Q: The target is a bacterial EndoU nuclease domain-containing protein from Flavobacteriales.

Target sequence: MFNIQWLRFEEWIYLGDKGQGGHFINRFLDVEEIVYPEGIYSLTQVPDDVPFIARVTIKSLKGEAFPKMASSTMFPKNWNIKRIQEEIAYVYENTVAKGTNKRPRQASDIFDKYDGISSSGFKIRIEVNDFGDIMNAYPIL

Starting minibinder: QRRFTPAERRQIRQMLEQFEELLDLYEQVRERRADDDGDDSDYDDEDEQFLRQEASDARDQLFDYGGRYFSPSQRRRYDQLSRRFDELVRR

Structure prediction before any mutation:
């Protein structure tokens, strides 16, 4: 039941082959614009402990650039990978594992989506496949 | 009771434009796949999956960020784009 599988973790956290993912602001992303909070022009001005919205270009390990057209919501700058995984697991245990807070599925949805409150007070959406494996996770602002 | 600031309204417009652009690209990939059952189907599958994921993300972020406070015209455009997306997936 609580056997969480982390499929495609590197793609939705760091970098996908085609530029998908990118919810962890770190050394593999070039920030084109800070969309939220309003009035912030550079990544260094974003507070360290809040989620934020940015438009980014994702670079592959080979250095190929994949500019994302849609904005991405980012986990707080001061969250390392362990903290991100712990917070997602916390939300998973309180939503997916219990079958609660599932969003109604639309035809265009690829995965089932669950929304839960992190221990930090902001929402995280988790996307899962039919087996309950995590396919994506990101903050909701 | 709650109203968006001018900057927030500008962001909603930009997000609607981005969602529509992603749907335009997704449609182009779907039309290539419908016409081409050729040798590079795995590569076309990756492009389609990428654009579908990006469009889904854009739709969800747009609704989460501003869905309770869309103007009537923004709500109609959002609904139209969301319906178009569902129809493209069903093809």
């Amino acid at each position: 039941m609580f056997n969480i599988q982390w499929l495609r973790f590197e793609e939705w956290i760091y970098l996908g082959d085609k530029g998908q993912g990118g919810h962890f602001i770190n050394r593999f992303l070039d920030v084109e614009e800070i969309v939220y909070p309003e009035g912030i022009y550079s990544l260094t001005q974003v507070p360290d402990d809040v989620p934020f919205i940015a438009r980014v270009t994702i670079k592959s390990l080979k250095g190929e650039a994949f500019p994302k057209m849609a904005s991405s919501t980012m986990f707080p700058k001061n969250w390392n990978i362990k903290r991100i995984q712990e917070e997602i697991a916390y939300v998973y245990e309180n939503t997916v594992a219990k079958g609660t807070n599932k969003r109604p599925r639309q035809a265009s949805d690829i995965f089932d989506k669950y929304d839960g409150i992190s221990s930090s007070g902001f929402k995280i959406r988790i996307e899962v496949n039919d087996f309950g494996d995590i396919m994506n996770a990101y903050p909701i602002l | 009771q709650r109203r968006f600031t001018p900057a927030e309204r500008r962001q909603i417009r930009q997000m609607l434009e981005q969602f529509e652009e992603l749907l335009d690209l997704y449609e182009q990939v779907r039309e290539r796949r419908a016409d081409d059952d050729g040798d590079d189907s795995d590569y076309d599958d990756e492009d389609e999956q990428f654009l579908r994921q990006e469009a889904s993300d854009a739709r969800d972020q747009l609704f989460d960020y501003g869905g309770r406070y869309f103007s009537p015209s923004q709500r109609r455009r959002y609904d139209q784009l969301s319906r178009r997306f569902d129809e493209l997936v069903r093809r």

All structures and binding outcomes here are computed predictions, not measurements.

The first trial is D86N. In the binder's third helix, D86 rests on target A107 and hydrogen-bonds to target S108. Is the variant predicted to out-bind the starting design?

A: Yes, and it becomes the working design. N86 keeps those contacts and adds a hydrogen bond to target Q106, which binder R59 releases. Asparagine can donate hydrogen bonds as well as accept them, which may suit this target loop.

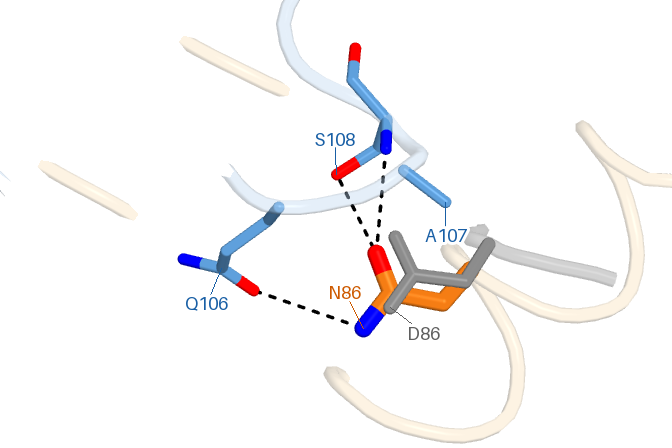
D86N beside target Q106, A107 and S108, with the old side chain gray, the new one orange and target residues blue. Here and below, any dashes link polar atoms that lie close in one sampled model; the description keeps to bonds found in a majority of the models.

Q: In the second helix, binder D57 sits near the like-charged target E127, and binder Q61 hydrogen-bonds to the backbone of target S71. Does D57E+Q61A gain or lose predicted affinity?

A: Neither, so the working design stays. E57 forms a salt bridge with target K68 and a hydrogen bond with target N136, but A61 and binder Q18 lose bonds to the target backbone. The gains and losses may cancel.

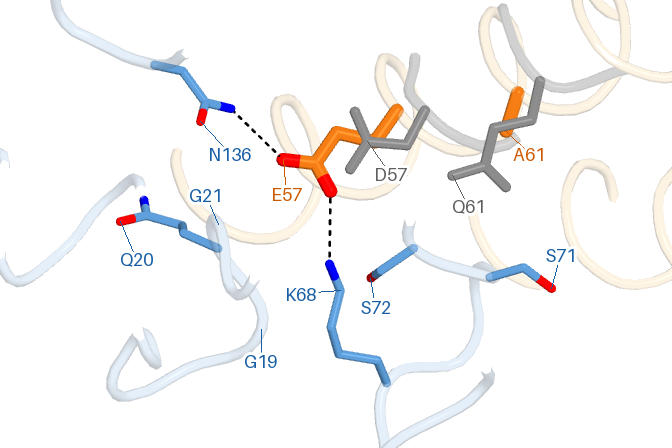
D57E+Q61A with target K68, S71 and N136.

Q: Next is Q18F+E54M+A58L. Binder Q18 and E54 hydrogen-bond to the target backbone at M69, and E54 also at A70, which binder A58 grazes. How should the variant rank against the working design?

A: Far below it, with no reliable binding pose predicted. Neither phenylalanine nor methionine can replace those hydrogen bonds, and leucine may crowd the site, but no single edit can be blamed.

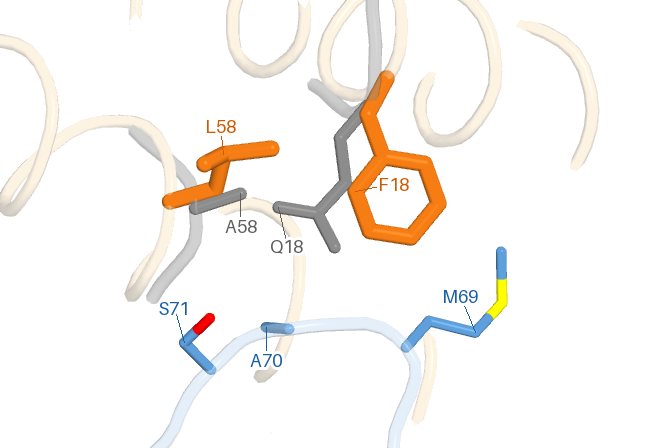
Q18F and A58L overlaid on the earlier design's pose, near target M69, A70 and S71.

Q: Binder E46 pairs with target K18, binder S56 hydrogen-bonds to target K113, and binder A58 lies by target A70. Is E46D+S56R+A58P harmful or helpful to the modelled complex?

A: Very harmful, and the binder can no longer be placed with confidence. Proline may disrupt the second helix, and arginine may be repelled by target K113, though the trial doesn't separate these effects.

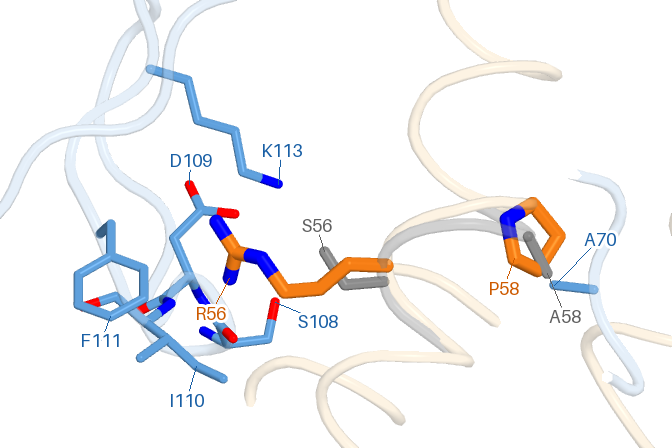
S56R and A58P superimposed on the earlier design's pose, near target A70, D109 and K113.

Q: Binder D45 has no lasting target contact, Q53 leans on target Q20, and A58 still just reaches target A70. Can D45A+Q53K+A58V out-bind the working design in the predictions?

A: Yes, it can, and all three edits carry forward. K53 keeps target Q20, lies against target I110 and forms a salt bridge with target E127, while V58 settles onto target A70. Charge pairing and a snugger fit could both contribute.

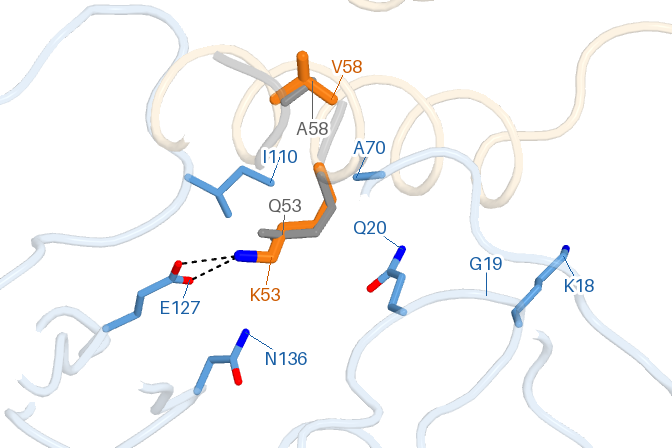
Q53K and A58V with target Q20, A70, I110 and E127.

Q: Binder L16, in the first helix, makes no regular target contact, while S56 has its hydrogen bond to target K113. Does L16F+S56V gain or lose affinity?

A: It gains predicted affinity and becomes the working design. F16 also lacks a steady partner, V56 only brushes target S108, D109 and K113, and binder E54 now presses on target M69. These contacts don't clearly explain the gain.

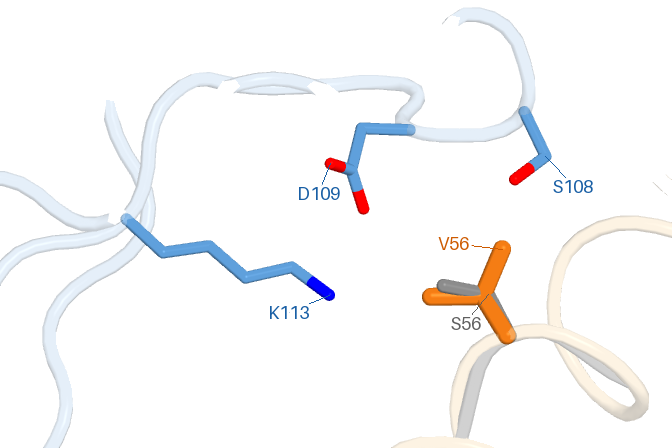
S56V beside target S108, D109 and K113.

Q: Binder F85 rests on target S108, and N86 hydrogen-bonds to target Q106 and S108. Where should F85W+N86D rank?

A: Far below the working design in predicted binding. W85 adds a hydrogen bond to target S108, but D86 hardly reaches that residue, and binder R52 and R90 each lose a contact with the same loop. Undoing D86N probably costs something, and the bulkier tryptophan may shift the fit.

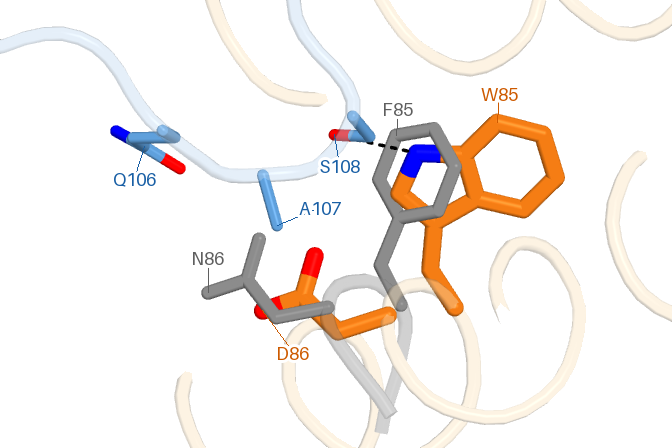
F85W+N86D with target Q106, A107 and S108.

Q: Binder K53 lies against target I110, E54 bonds to the target backbone at M69 and A70, and D64 forms a salt bridge with target R125. Is K53E+E54M+D64M harmful or helpful?

A: It is predicted to be very harmful, leaving no trustworthy pose. The methionines cannot keep those polar interactions, and E53 would bring negative charge near target E127. Any of these could matter.

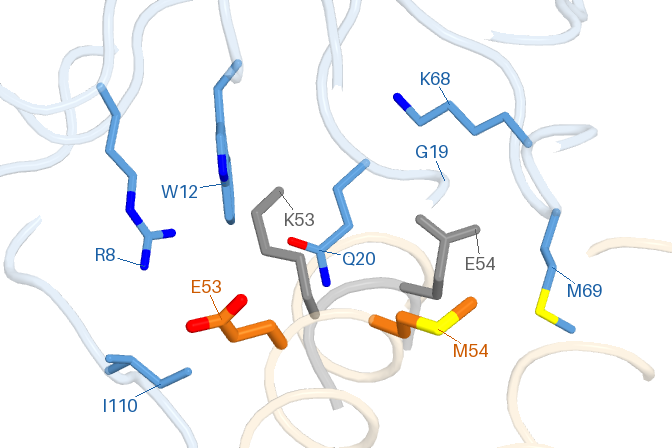
K53E and E54M, shown with target Q20, K68, M69 and I110.

Q: Now take E46Q+R52I+Q61F. Binder E46 pairs with target K18, R52 hydrogen-bonds to the target backbone from A107 to D109, and Q61 does so at target S71. Can this variant out-bind the working design?

A: No, it is predicted to fall far short, and its placement is uncertain. Hydrophobic side chains at binder positions 52 and 61 cannot supply those backbone bonds, a plausible cause.

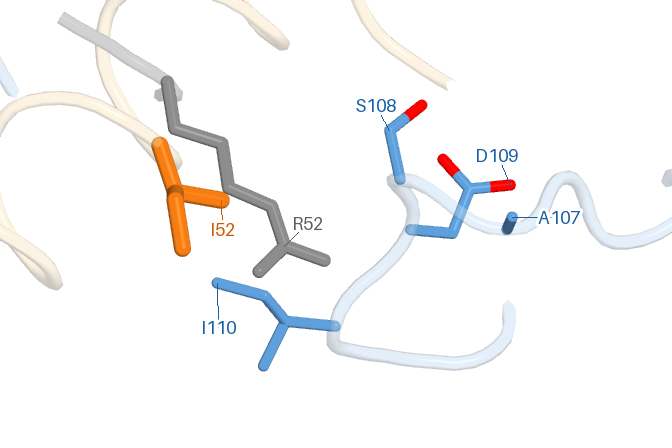
R52I with target A107, S108, D109 and I110.

Q: Binder V58 sits against target A70. Does V58G alone gain or lose affinity?

A: It loses predicted affinity, so valine stays. G58 scarcely meets target A70, and new contacts elsewhere don't compensate. Glycine probably leaves a gap, and it may also loosen the helix.

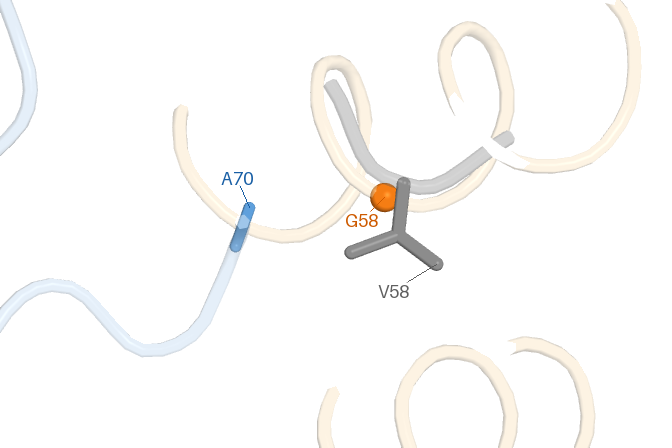
V58G next to target A70.

Q: Binder V56 only skims target S108, D109 and K113. How should V56A rank?

A: Below the working design, by prediction. A56 has no consistent target contact, so valine's light touch may fill useful space. This also suggests that S56V contributed to the earlier gain.

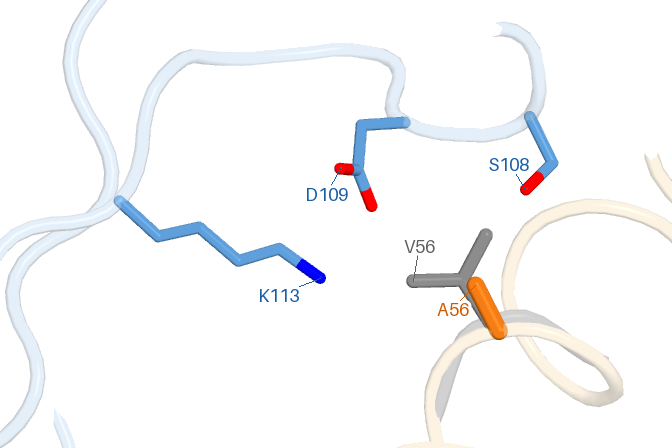
V56A near target S108, D109 and K113.

Q: Binder Y43, in a loop, has no steady target partner, while F50 covers target K18, G19 and M69. Is Y43E+F50G harmful or helpful?

A: Neither; it is computed to be roughly neutral and isn't kept. Neither new residue holds a target contact, but others appear, including a salt bridge from binder D47 to target K18. The ring seems dispensable, perhaps because these contacts compensate.

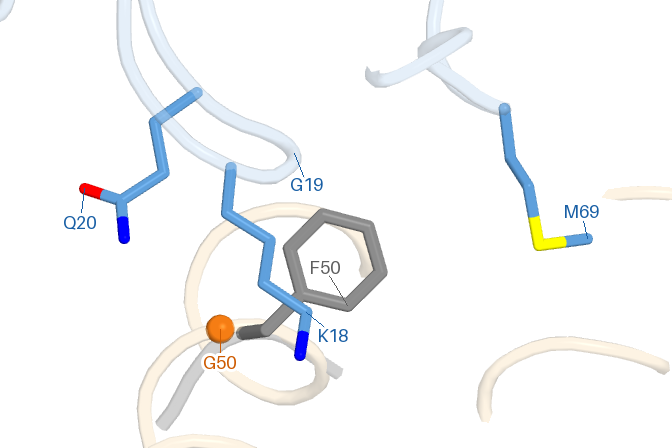
F50G with target K18, G19, Q20 and M69.

Q: Binder R52 holds the target backbone from A107 to D109, and F85 leans on target S108. Can R52A+F85Y out-bind the working design?

A: No, the prediction is far worse and gives no dependable pose. Losing arginine's hydrogen bonds is a likely cause, in line with the variant carrying R52I, but tyrosine's added hydroxyl could also interfere.

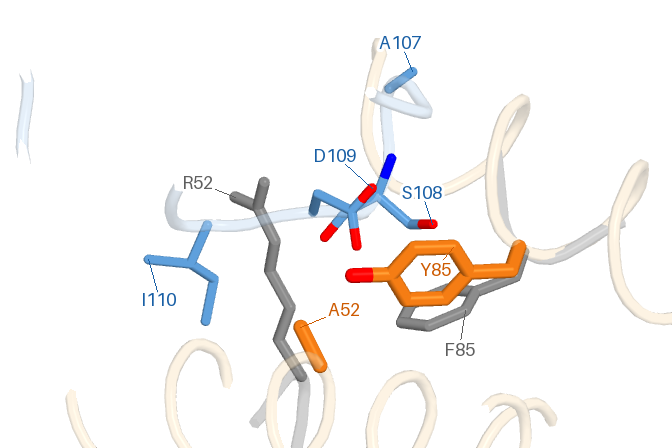
R52A+F85Y laid over the earlier design's pose, beside target A107 to I110.

Q: In Q14Y+R52K, the same binder arginine changes along with Q14, a first-helix residue with no stable target contact. Is affinity gained or lost?

A: Predicted affinity is lost. Y14 rests on target R55 and hydrogen-bonds to it, while K52 still touches target I110 but loses the backbone bonds. Positive charge alone seems insufficient, probably because arginine's broad guanidinium group can reach several backbone carbonyls at once.

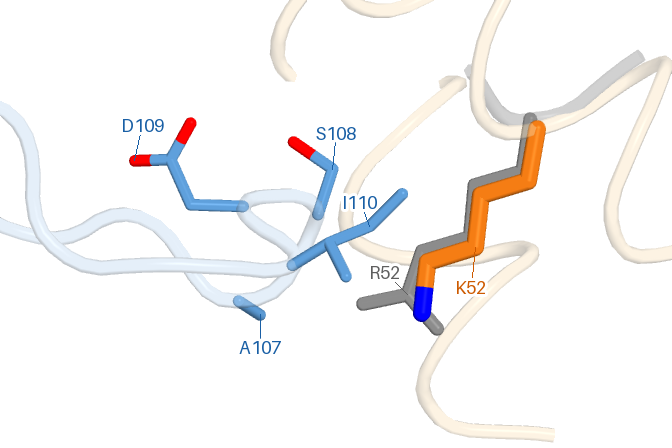
R52K beside target A107, S108, D109 and I110.

Q: Binder E46 forms a salt bridge with target K18. Where does E46A rank?

A: Level with the working design in predicted binding, so E46 stays. A46 hardly meets target K18. The salt bridge appears to add little, as is common for charge pairs that compete with water.

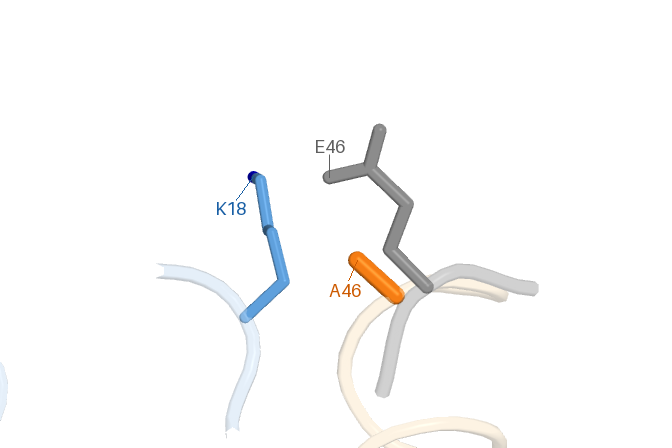
E46A next to target K18.

Q: Binder F50 lies on target K18, G19 and M69. Binder R59, though near the positive target K113, hydrogen-bonds to target S108 and pairs with target D109. Is F50L+R59F harmful or helpful?

A: Very harmful to the modelled complex. L50 touches target G19 and Q20, and F59 trades arginine's polar bonds for packing against target Q106. Binder N86 and R90 also lose contacts with that loop. Since a variant with glycine at 50 was tolerated, R59F is the likelier cause, though it isn't isolated.

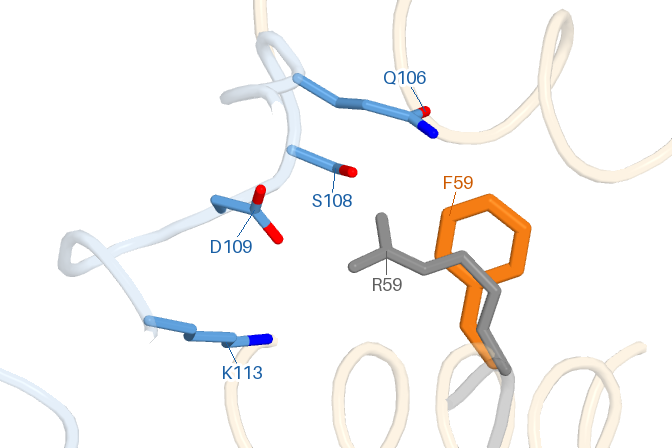
R59F with target Q106, S108, D109 and K113.

Q: Binder Q14 and Q49 have no regular target partners, and F50 still covers target K18, G19 and M69. Can Q14I+Q49Y+F50N out-bind the working design?

A: Yes, it is predicted to, and all three edits are kept. Y49 lies against target I110, N50 meets target K18, and I14 grazes target R55. Binder T5 now bonds to target E38, and binder R10 and Q11 to target E33, though binder D60 loses its salt bridge with target R125. Covering the hydrophobic I110 and engaging the first helix may both help.

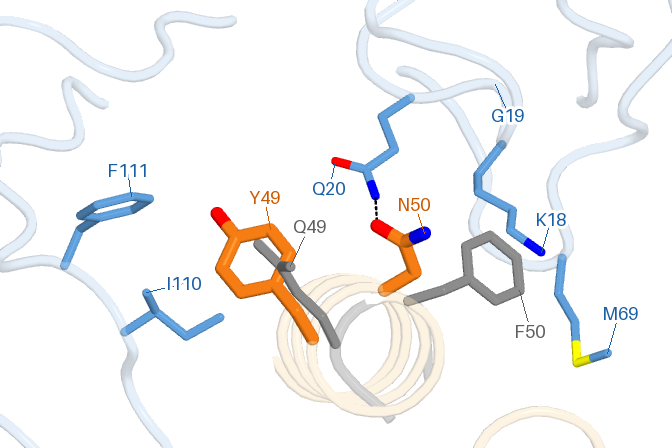
Q49Y and F50N with target K18, G19, M69 and I110.

Q: Binder Q11 hydrogen-bonds to target E33 and R55 and rests on target V35, while L88, in the binder's third helix, has no lasting target contact. Does Q11A+L88I gain or lose affinity?

A: It loses predicted affinity. A11 only brushes target V35, I88 finds no partner, and binder E54 and V58 lose packing against target M69 and A70. The missing glutamine bonds are the simplest explanation, though L88I could affect the fold.

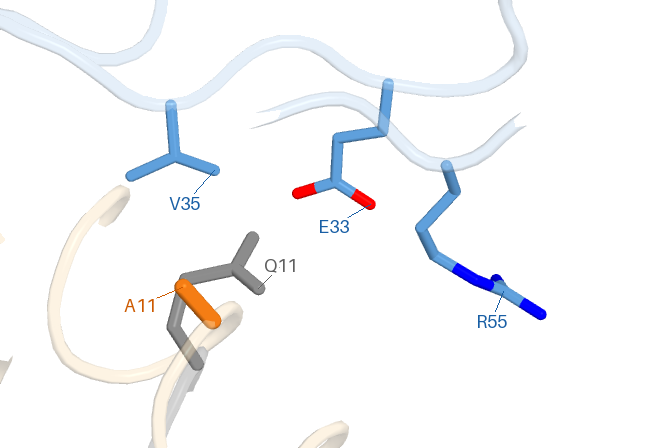
Q11A near target E33, V35 and R55.

Q: Which design is best overall?

A: The one carrying Q14I+L16F+D45A+Q49Y+F50N+Q53K+S56V+A58V+D86N. It is predicted to bind far better than the start, with a confidently modelled interface.

Final sequence: QRRFTPAERRQIRIMFEQFEELLDLYEQVRERRADDDGDDSDYDAEDEYNLRKEAVDVRDQLFDYGGRYFSPSQRRRYDQLSRRFNELVRR

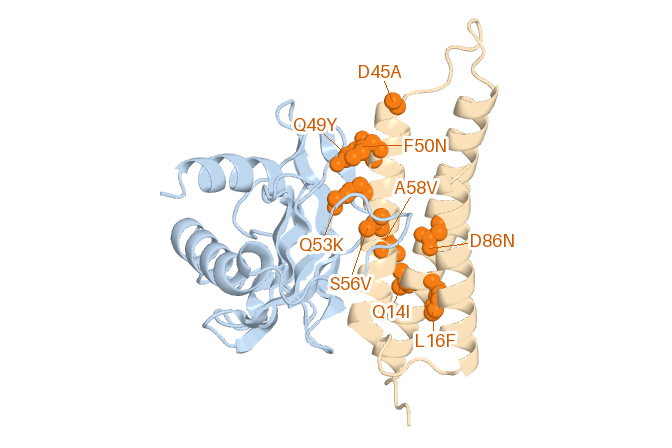
The final complex, with the target pale blue, the binder pale orange and side chains that differ from the start as orange spheres.

Q: What does this target want from a binder?

A: The predictions favor hydrogen-bond donors facing the target loop from Q106 to D109: arginine at binder positions 52 and 59, and asparagine at 86. Nearby, the favored design sets binder Y49 and K53 against target I110, with the lysine also pairing with target E127. Valine is preferred to alanine at binder position 56 and to glycine at 58.

On evidence from combined edits, the predictions also favor keeping polar binder Q18 and E54 at the target backbone around M69, and binder Q11 at target E33 and R55. Binder positions 46 and 50 look more forgiving.

They argue against trading the hydrogen-bonding anchors for hydrophobic side chains, substituting lysine for binder R52, or placing glycine or, probably, proline at binder position 58.